The target was a bacterial acyl carrier protein.

Target sequence: MSAELKLIDIIAEQLSVDKDKVVPQASFVDDLGADSLDLVELIMAMEEAFDIEIADEVAEKIVTVQDAINHVKSVAG

Starting antibody Fv, numbered sequentially along each chain: VH: EVKLEESGGGLVQPGGSLKLSCAASGFTSDNFRDSWVRQTPDKRLELVAATRESKGEIYYPDSVKGRFTISRDRAKNTLYLQMSSLKSEDTAMYYCTRLVLGIDDQITYWGQGTLVTVSA VL: DIVMTQSQKFMSTSVGDRVTVTCKASQNIRNVLAWYQQKPGQSPKGLIYSATNRDSGVPDRFIGSGSGTDFTLTISNVQSGDLAEYFCQQLLSKSATFGAGTKLELK

The two are predicted to dock like this:
């Protein structure tokens, strides 16, 4: 399973949304209905799934699904 | 301005049942998480039920699972806790709490509490 | 469950002092920690949210610090009205567990 597909599954599960809505341009807050605690939970789920650490200042810049994809790709490589 | 007001506490015998209510008023945000938190006589605080209505998630700790049920009447803006098979260790002050999740803040509001005493 | 440990059950102090209440989480909770103040006969009241931010109306002598697992609440220039019990709570997991509390008393 690609890192992107794995991430989309995590996002859909953590935010309780259909995978169809988890598109790169979607904002977690505005489009997927995340609140501030959902975002922290999502960040920690990403850290666990990809065995990475995401610093607070980096996490603050993860606003869209594409931002999350970009970060996972940048550290995987 | 915002207010959480619990009611329904009282004296009940072991094995009995009781239903607590929490009326919420003055809140303008739809983005919140509600809980029941009890404070036992030794002053320890324990979450005993939590709900996230927007996502349908409900949590109970093992100490009350199967005996307590959290629910909500949205029309009345009222949160409930149905307690059954009550034990002496359930004796506590029961608080309703609302965690309001703003863009920049995460503020928890507490009601005044309602006392539940389980005694033969 | 995430265990929240407040190792100091009681702290004695005098008006004007500085005291530090500690809270340790059994695992990383980032900044998802609240502090509450409870005066005798009252319900708990919010004091600090997100580990470091004061609730509305909380004096600036209350300072929350920490992230991850180690958190502190520092009260500078202690007033008689600050004599209360202080609880921490993690709000990351569904269990939303509390510390056992630290009671601040006059010496």
């Amino acid at each position: 399973m690609s890192a992107e597909l794995k991430l989309i599954d995590i996002i859909a599960e953590q935010l309780s949304v259909d995978k169809d809505k988890v598109v790169p341009q979607a904002s977690f807050v505005d489009d997927l209905g995340a609140d501030s605690l959902d975002l922290v939970e999502l960040i920690m789920a990403m850290e666990e799934a990809f065995d990475i650490e995401i610093a607070d200042e980096v996490a603050e810049k993860i606003v869209t699904v594409q931002d999350a994809i970009n970060h996972v790709k940048s550290v995987a490589g | 301005e915002v207010k959480l007001e619990e009611s329904g506490g009282g004296l009940v015998q072991p094995g009995g049942s009781l239903k607590l209510s929490c009326a919420a008023s003055g809140f303008t945000s739809d983005n919140f998480r509600d809980s029941w938190v009890r404070q036992t006589p030794d002053k320890r605080l324990e979450l005993v039920a939590a709900t996230r209505e927007s996502k349908g998630e409900i949590y109970y700790p093992d100490s009350v699972k199967g005996r307590f049920t959290i629910s909500r009447d949205r029309a009345k803006n009222t949160l409930y806790l149905q307690m059954s098979s009550l034990k002496s260790e359930d004796t506590a002050m029961y608080y309703c709490t609302r965690l309001v999740l703003g863009i920049d803040d995460q503020i928890t509001y507490w009601g005044q509490g309602t006392l539940v005493t389980v005694s033969a | 469950d995430i265990v929240m440990t407040q190792s100091q059950k009681f702290m004695s102090t005098s008006v004007g002092d500085r005291v530090t209440v500690t809270c340790k989480a059994s695992q990383n909770i980032r900044n998802v920690l609240a502090w509450y103040q409870q005066k005798p006969g009252q319900s708990p009241k919010g004091l600090i949210y997100s580990a470091t931010n004061r609730d509305s109306g909380v004096p600036d002598r209350f300072i929350g610090s920490g992230s991850g697992t180690d958190f502190t609440l520092t009260i500078s220039n202690v007033q008689s009205g600050d004599l209360a019990e202080y609880f921490c709570q993690q709000l990351l997991s569904k269990s939303a567990t509390f510390g056992a509390g630290t009671k601040l008393e006059l010496k």

All structures and binding outcomes described here were computed rather than measured.

## Mutant 1: heavy R33N

Heavy R33N was predicted to be harmless, though it brought no benefit. In CDR-H1, the arginine had formed salt bridges with target D35, D38 and E41 and rested against target L37. The shorter, neutral asparagine only grazed L37. Meanwhile, heavy R52 picked up contacts with both L37 and E41, which may have compensated for the loss. The starting design remained the parent sequence.

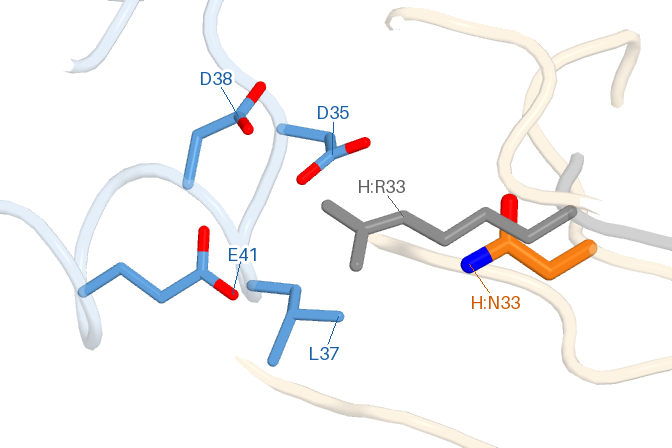
Heavy R33N near target D35, L37, D38 and E41, with the old side chain in gray, the new one in orange and target residues in blue. Only one of the repeated predictions is pictured each time, with dashes for its possible hydrogen bonds; the text follows the consensus of the predictions, so the two can differ.

## Mutant 2: light L92Y

Light L92Y was predicted to be very harmful. The CDR-L3 leucine had made a hydrophobic contact with M44 on a target helix, and with tyrosine the complex could not be modelled reliably. A larger, rigid ring with a polar tip may have fitted poorly where leucine met the methionine. Leucine was kept.

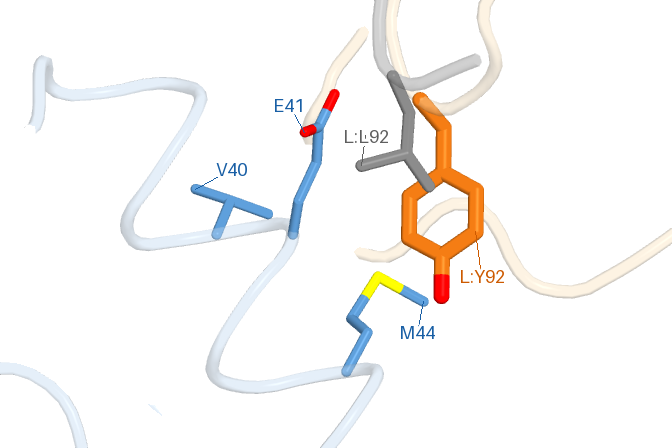
Light L92Y near target V40, E41 and M44, with the mutant superimposed on the parent's pose.

## Mutant 3: heavy N31F + heavy E57L + light R30E

The combination heavy N31F + heavy E57L + light R30E was predicted to be strongly harmful, and no dependable binding arrangement emerged. Heavy N31 and E57 had only brushed target D35 and S16, respectively. Light R30, in CDR-L1, had done much more: it lay against target M44, formed salt bridges with E47 and D56, and hydrogen-bonded to the backbone of I54. A negative charge facing those two carboxylates was a plausible cause, but the three mutations were not separated. None was retained.

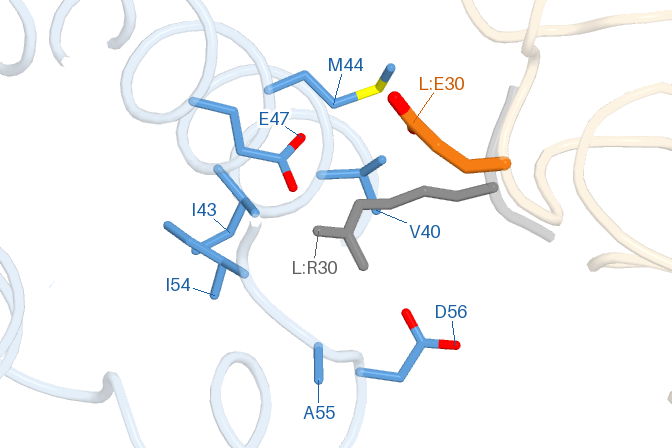
Light R30E near target M44, E47, I54 and D56, with the mutant overlaid on the parent's pose.

## Mutant 4: heavy R33D + heavy Q106V + light L92H

Together, heavy R33D + heavy Q106V + light L92H were predicted to be very harmful. The model could not place this mutant with confidence. Aspartate at heavy 33 would have faced the acidic residues that arginine had paired with. Valine at heavy 106, in CDR-H3, could not supply glutamine's side-chain hydrogen bond to target S36, and histidine at light 92 offered target M44 a more polar partner. Any of these could have contributed, and the parent sequence stayed unchanged.

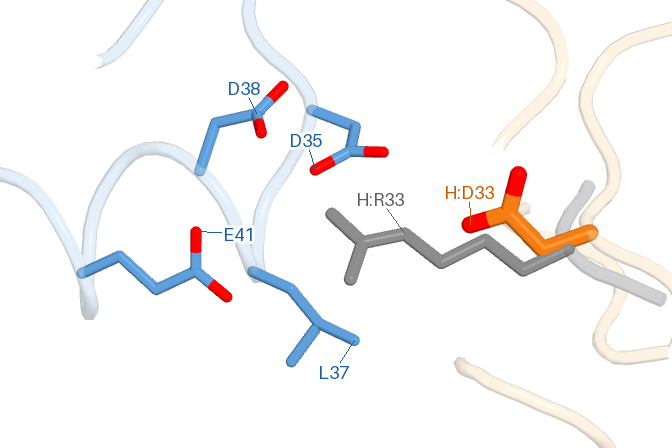
Heavy R33D near target D35, L37, D38 and E41, with the mutant placed on the parent's pose.

## Mutant 5: heavy R52Y

On its own, heavy R52Y was predicted to be severely harmful. This CDR-H2 arginine had formed salt bridges with target D35 and D38, whereas the tyrosine mutant had no trustworthy pose. Tyrosine can donate a hydrogen bond but cannot balance a negative charge. The contrast with heavy R33N suggested that two arginines facing the same acidic patch need not be equally replaceable. Heavy R52 stayed.

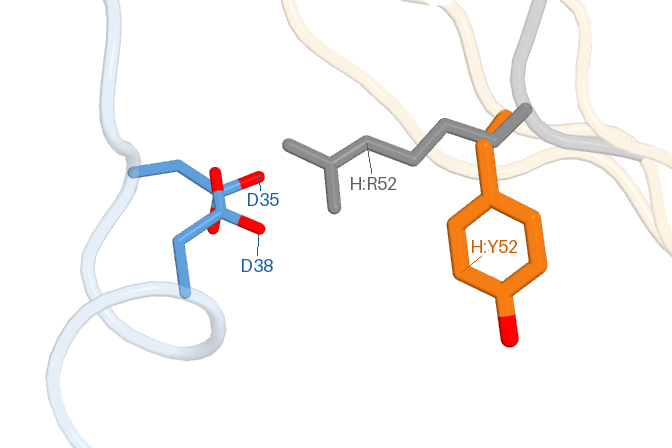
Heavy R52Y beside target D35 and D38, with the mutant superimposed on the parent's pose.

## Mutant 6: heavy L99F + light N28Q + light R30Y

Heavy L99F + light N28Q + light R30Y was predicted to be a very harmful set, leaving the binding mode uncertain. Heavy L99 had made only glancing contact with target L37, and light N28 had rested on target M44. Both were replaced by larger residues. Tyrosine at light 30 also removed the positive charge that had paired with target E47 and D56. That loss was a likely contributor, although crowding at the other positions could not be excluded. The set was discarded.

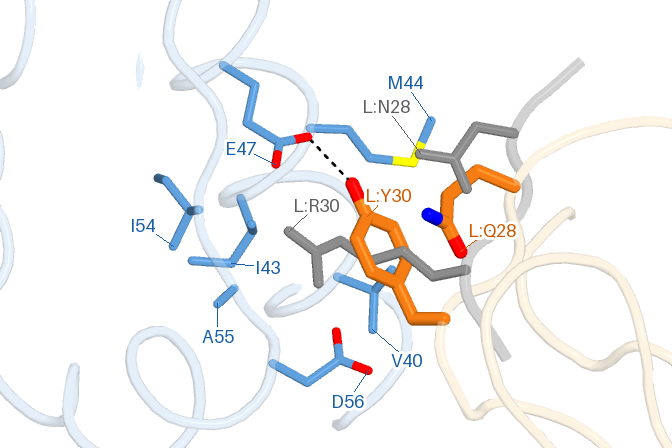
Light R30Y and light N28Q near target V40, I43, M44, E47, I54 and D56.

## Mutant 7: heavy I103P

Heavy I103P was predicted to be helpful. The CDR-H3 isoleucine had no consistent contact with the target, while proline lightly touched target V29, D35 and S36. Elsewhere, heavy R33 lost its contact with target L37. The new contacts were modest, so some of the benefit may have come from proline's ring restricting the backbone and holding the loop in a suitable shape. This mutant became the parent sequence.

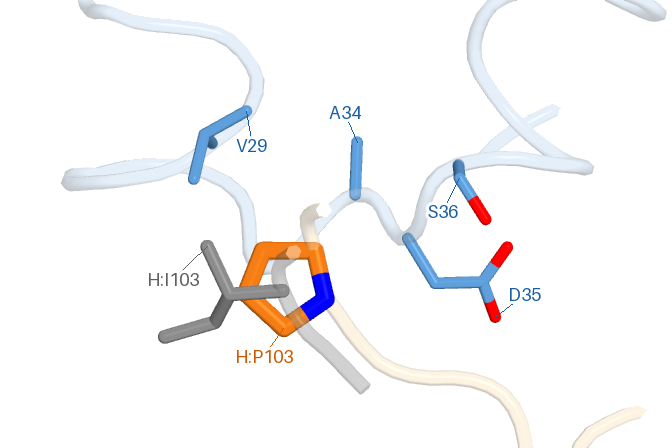
Heavy I103P near target V29, A34, D35 and S36, with the previous binder overlaid on the new pose.

## Mutant 8: heavy I107L

Added to the new parent sequence, heavy I107L was predicted to be helpful. Neither isoleucine nor leucine at this CDR-H3 position made a lasting contact with the target, so the contacts did not explain the gain. Moving the side-chain branch farther from the backbone may have changed how the loop was supported within the antibody. The mutation was carried forward alongside heavy I103P.

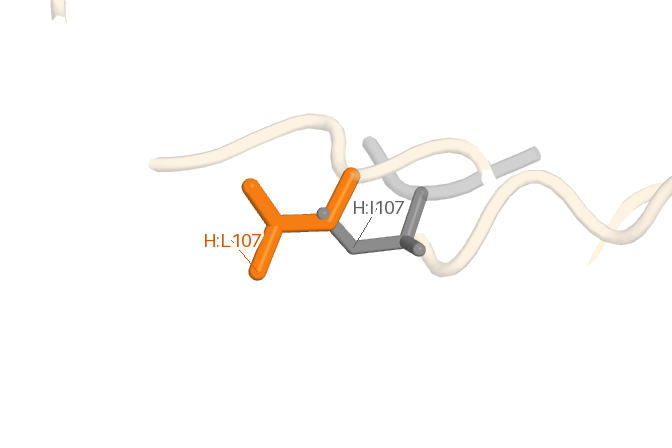
Heavy I107L, with no target residue close enough to be drawn.

## Mutant 9: heavy L101I + heavy D104I + light D55E

As a group, heavy L101I + heavy D104I + light D55E were predicted to be helpful. In the parent sequence, heavy L101 in CDR-H3 lay against target D35, and isoleucine reached L37 as well. Heavy 104 only skimmed target S36 before and after, though its mutation removed a negative charge near an acidic surface. Light 55, in CDR-L2, stayed out of regular contact, and light N28 regained its contact with target M44.

Better hydrophobic packing and less charge repulsion were both possible reasons, but this mutant could not distinguish them. All three mutations entered the parent sequence.

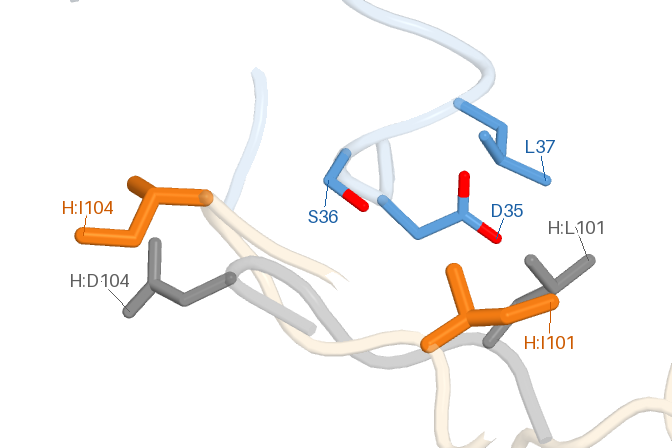
Heavy L101I and heavy D104I near target D35, S36 and L37.

## Mutant 10: heavy R52M

Heavy R52M was predicted to be highly harmful. The arginine in the current parent sequence formed a salt bridge with target D35. Methionine made no persistent target contact, and the pose shifted. Since both an aromatic ring and a long, flexible side chain had fared badly here, the positive charge appeared to be what mattered. Arginine was retained.

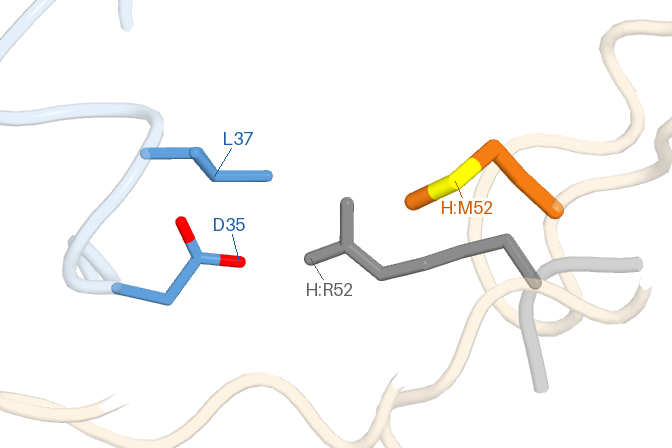
Heavy R52M near target D35 and L37.

## Mutant 11: heavy P103F

For heavy P103F, the change was predicted to be very harmful. Proline had by now settled against target V29, whereas phenylalanine found no stable contact. Hydrogen bonds from heavy N31 to target D35 and between the backbones of heavy G102 and target S36 disappeared, as did the salt bridge from heavy K55 to target D38. Heavy R33 regained contacts with D35, L37 and D38 without rescuing the mutant.

Both isoleucine and phenylalanine were hydrophobic, yet neither engaged the target, which suggested that proline's backbone geometry was important. The parent sequence kept it.

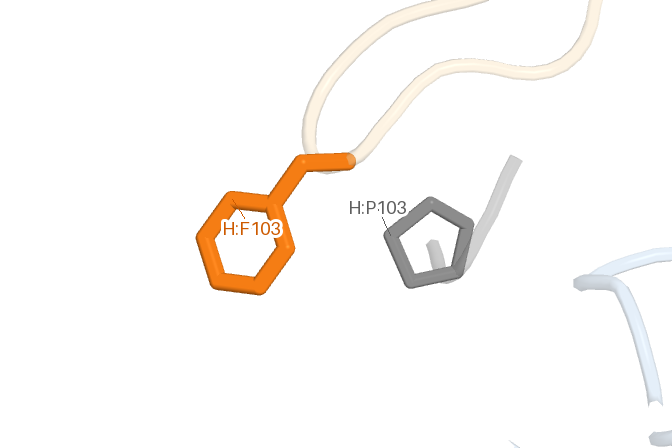
Heavy P103F, with the previous binder overlaid on the new pose and no target residue near enough to be drawn.

## Mutant 12: heavy I101H + heavy Q106T + light N31H

The triple mutation heavy I101H + heavy Q106T + light N31H was predicted to be strongly harmful. Histidine at heavy 101 kept the contacts with target D35 and L37 and added a hydrogen bond to S36. Light H31, in CDR-L1, hydrogen-bonded to target D56, which asparagine had only grazed. Heavy R33 again engaged D35, L37 and D38.

However, threonine at heavy 106 lost glutamine's hydrogen bond to S36 and its close fit against S36 and L37. Heavy G102 lost both of its backbone hydrogen bonds to S36, and heavy N31 lost its bond to D35. The new interactions apparently could not replace this network, although no single mutation could be blamed. None was kept.

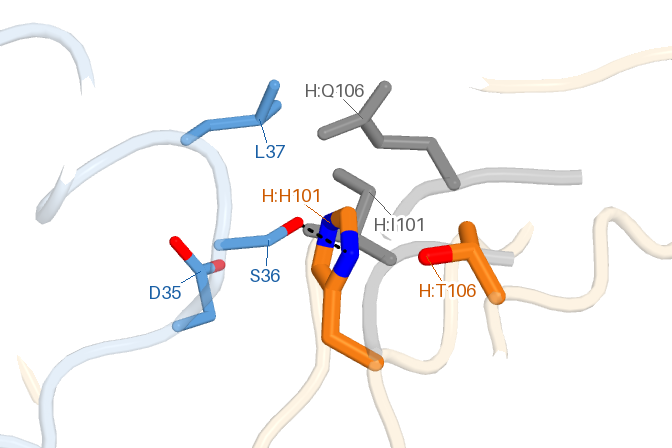
Heavy I101H and heavy Q106T near target D35, S36 and L37.

## Mutant 13: light R30M

Light R30M alone was predicted to be very harmful, and gave no reliable model of the complex. The arginine had lain across target V40, I43 and M44 while bonding to E47, D56 and the I54 backbone. Methionine could mimic its hydrocarbon stem but not its charged, hydrogen-bonding tip. This pointed to a need for those polar interactions, consistent with the earlier sets containing glutamate or tyrosine here. Light R30 remained.

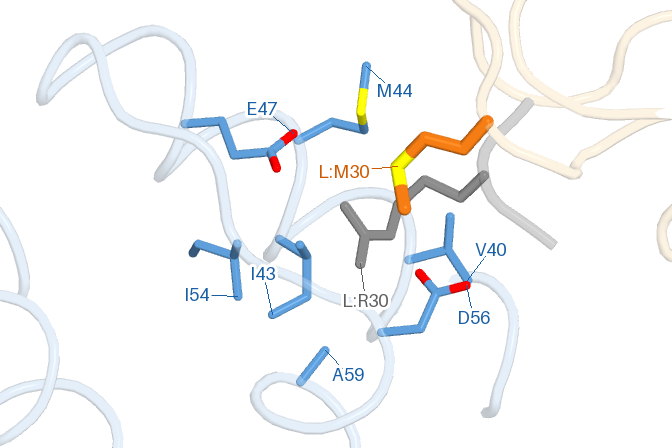
Light R30M near target V40, I43, M44, E47, I54 and D56.

## Mutant 14: heavy G102L

Heavy G102L was predicted to be harmful, though less so than the preceding mutation. Leucine preserved both backbone hydrogen bonds from this CDR-H3 position to target S36, so the contacts offered no explanation. Glycine may have allowed a backbone conformation that was less comfortable for leucine, whose side chain gained no contact in return. Glycine was kept.

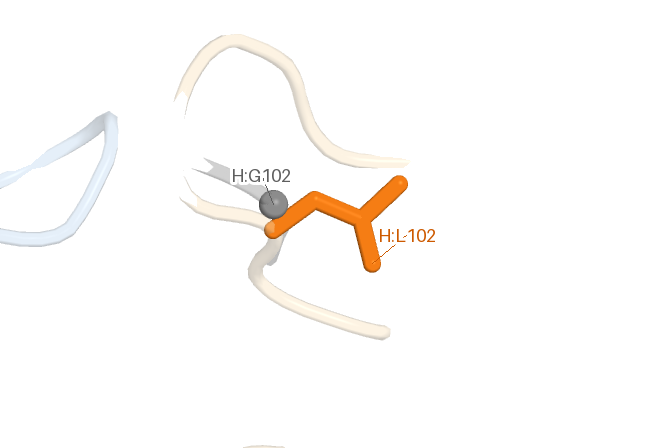
Heavy G102L, shown without target residues because none was close enough to be drawn.

## Mutant 15: heavy I101L

Restoring leucine with heavy I101L was predicted to be very harmful. Both isomers lay against target D35 and L37, but other contacts changed. Heavy R52 gained a salt bridge with target D38, while heavy N31 lost its hydrogen bond to D35 and light R30 lost contact with V40 and I43. Isoleucine's branching next to the backbone may have helped seat the whole antibody.

This reversion showed that heavy I101 mattered in the current parent sequence, while leaving the contributions of heavy D104I and light D55E unresolved. Isoleucine stayed.

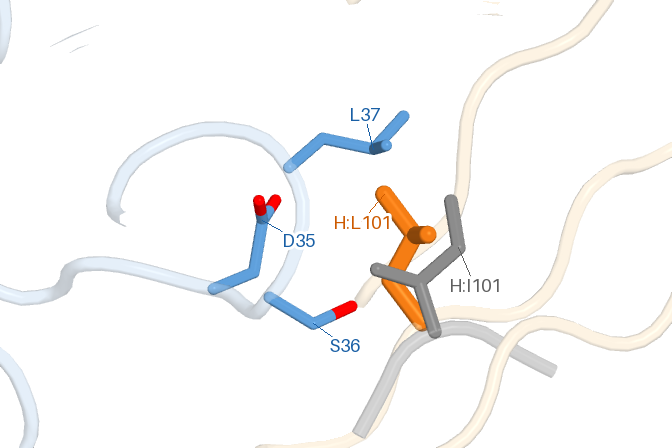
Heavy I101L near target D35, S36 and L37.

## The resulting design

The best design was mutant 9, carrying heavy L101I + I103P + D104I + I107L and light D55E. It was predicted to be far better than the starting antibody, with moderate confidence in the modelled interface.

Final sequence: VH: EVKLEESGGGLVQPGGSLKLSCAASGFTSDNFRDSWVRQTPDKRLELVAATRESKGEIYYPDSVKGRFTISRDRAKNTLYLQMSSLKSEDTAMYYCTRLVIGPIDQLTYWGQGTLVTVSA VL: DIVMTQSQKFMSTSVGDRVTVTCKASQNIRNVLAWYQQKPGQSPKGLIYSATNRESGVPDRFIGSGSGTDFTLTISNVQSGDLAEYFCQQLLSKSATFGAGTKLELK

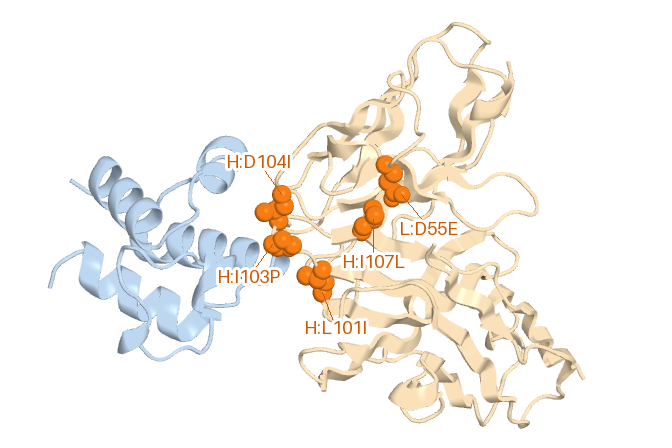
The whole final complex, with the target in pale blue, the antibody in pale orange and side chains that differ from the start as orange spheres.

## What the predictions favored

The predictions favored positive charges at two acidic sites: heavy R52 at target D35, with heavy K55 at nearby D38, and light R30 at target E47 and D56. Between these sites, target V40, I43 and M44 suited aliphatic partners, supplied by light V32, light L92 and the stem of light R30.

Around target V29 and D35 to L37, the preferred CDR-H3 had isoleucine at heavy 101, glycine at 102 and proline at 103, supported by leucine at 107. Target S36 was held by the backbones of heavy G102 and D105 and by heavy Q106, while heavy N31 hydrogen-bonded to target D35.

The predictions argued against neutralizing heavy R52 or light R30, and against introducing bulk at light 92, heavy 102 or heavy 103. Extra salt bridges or hydrogen bonds were a poor trade when they came with the loss of the network around target D35 and S36.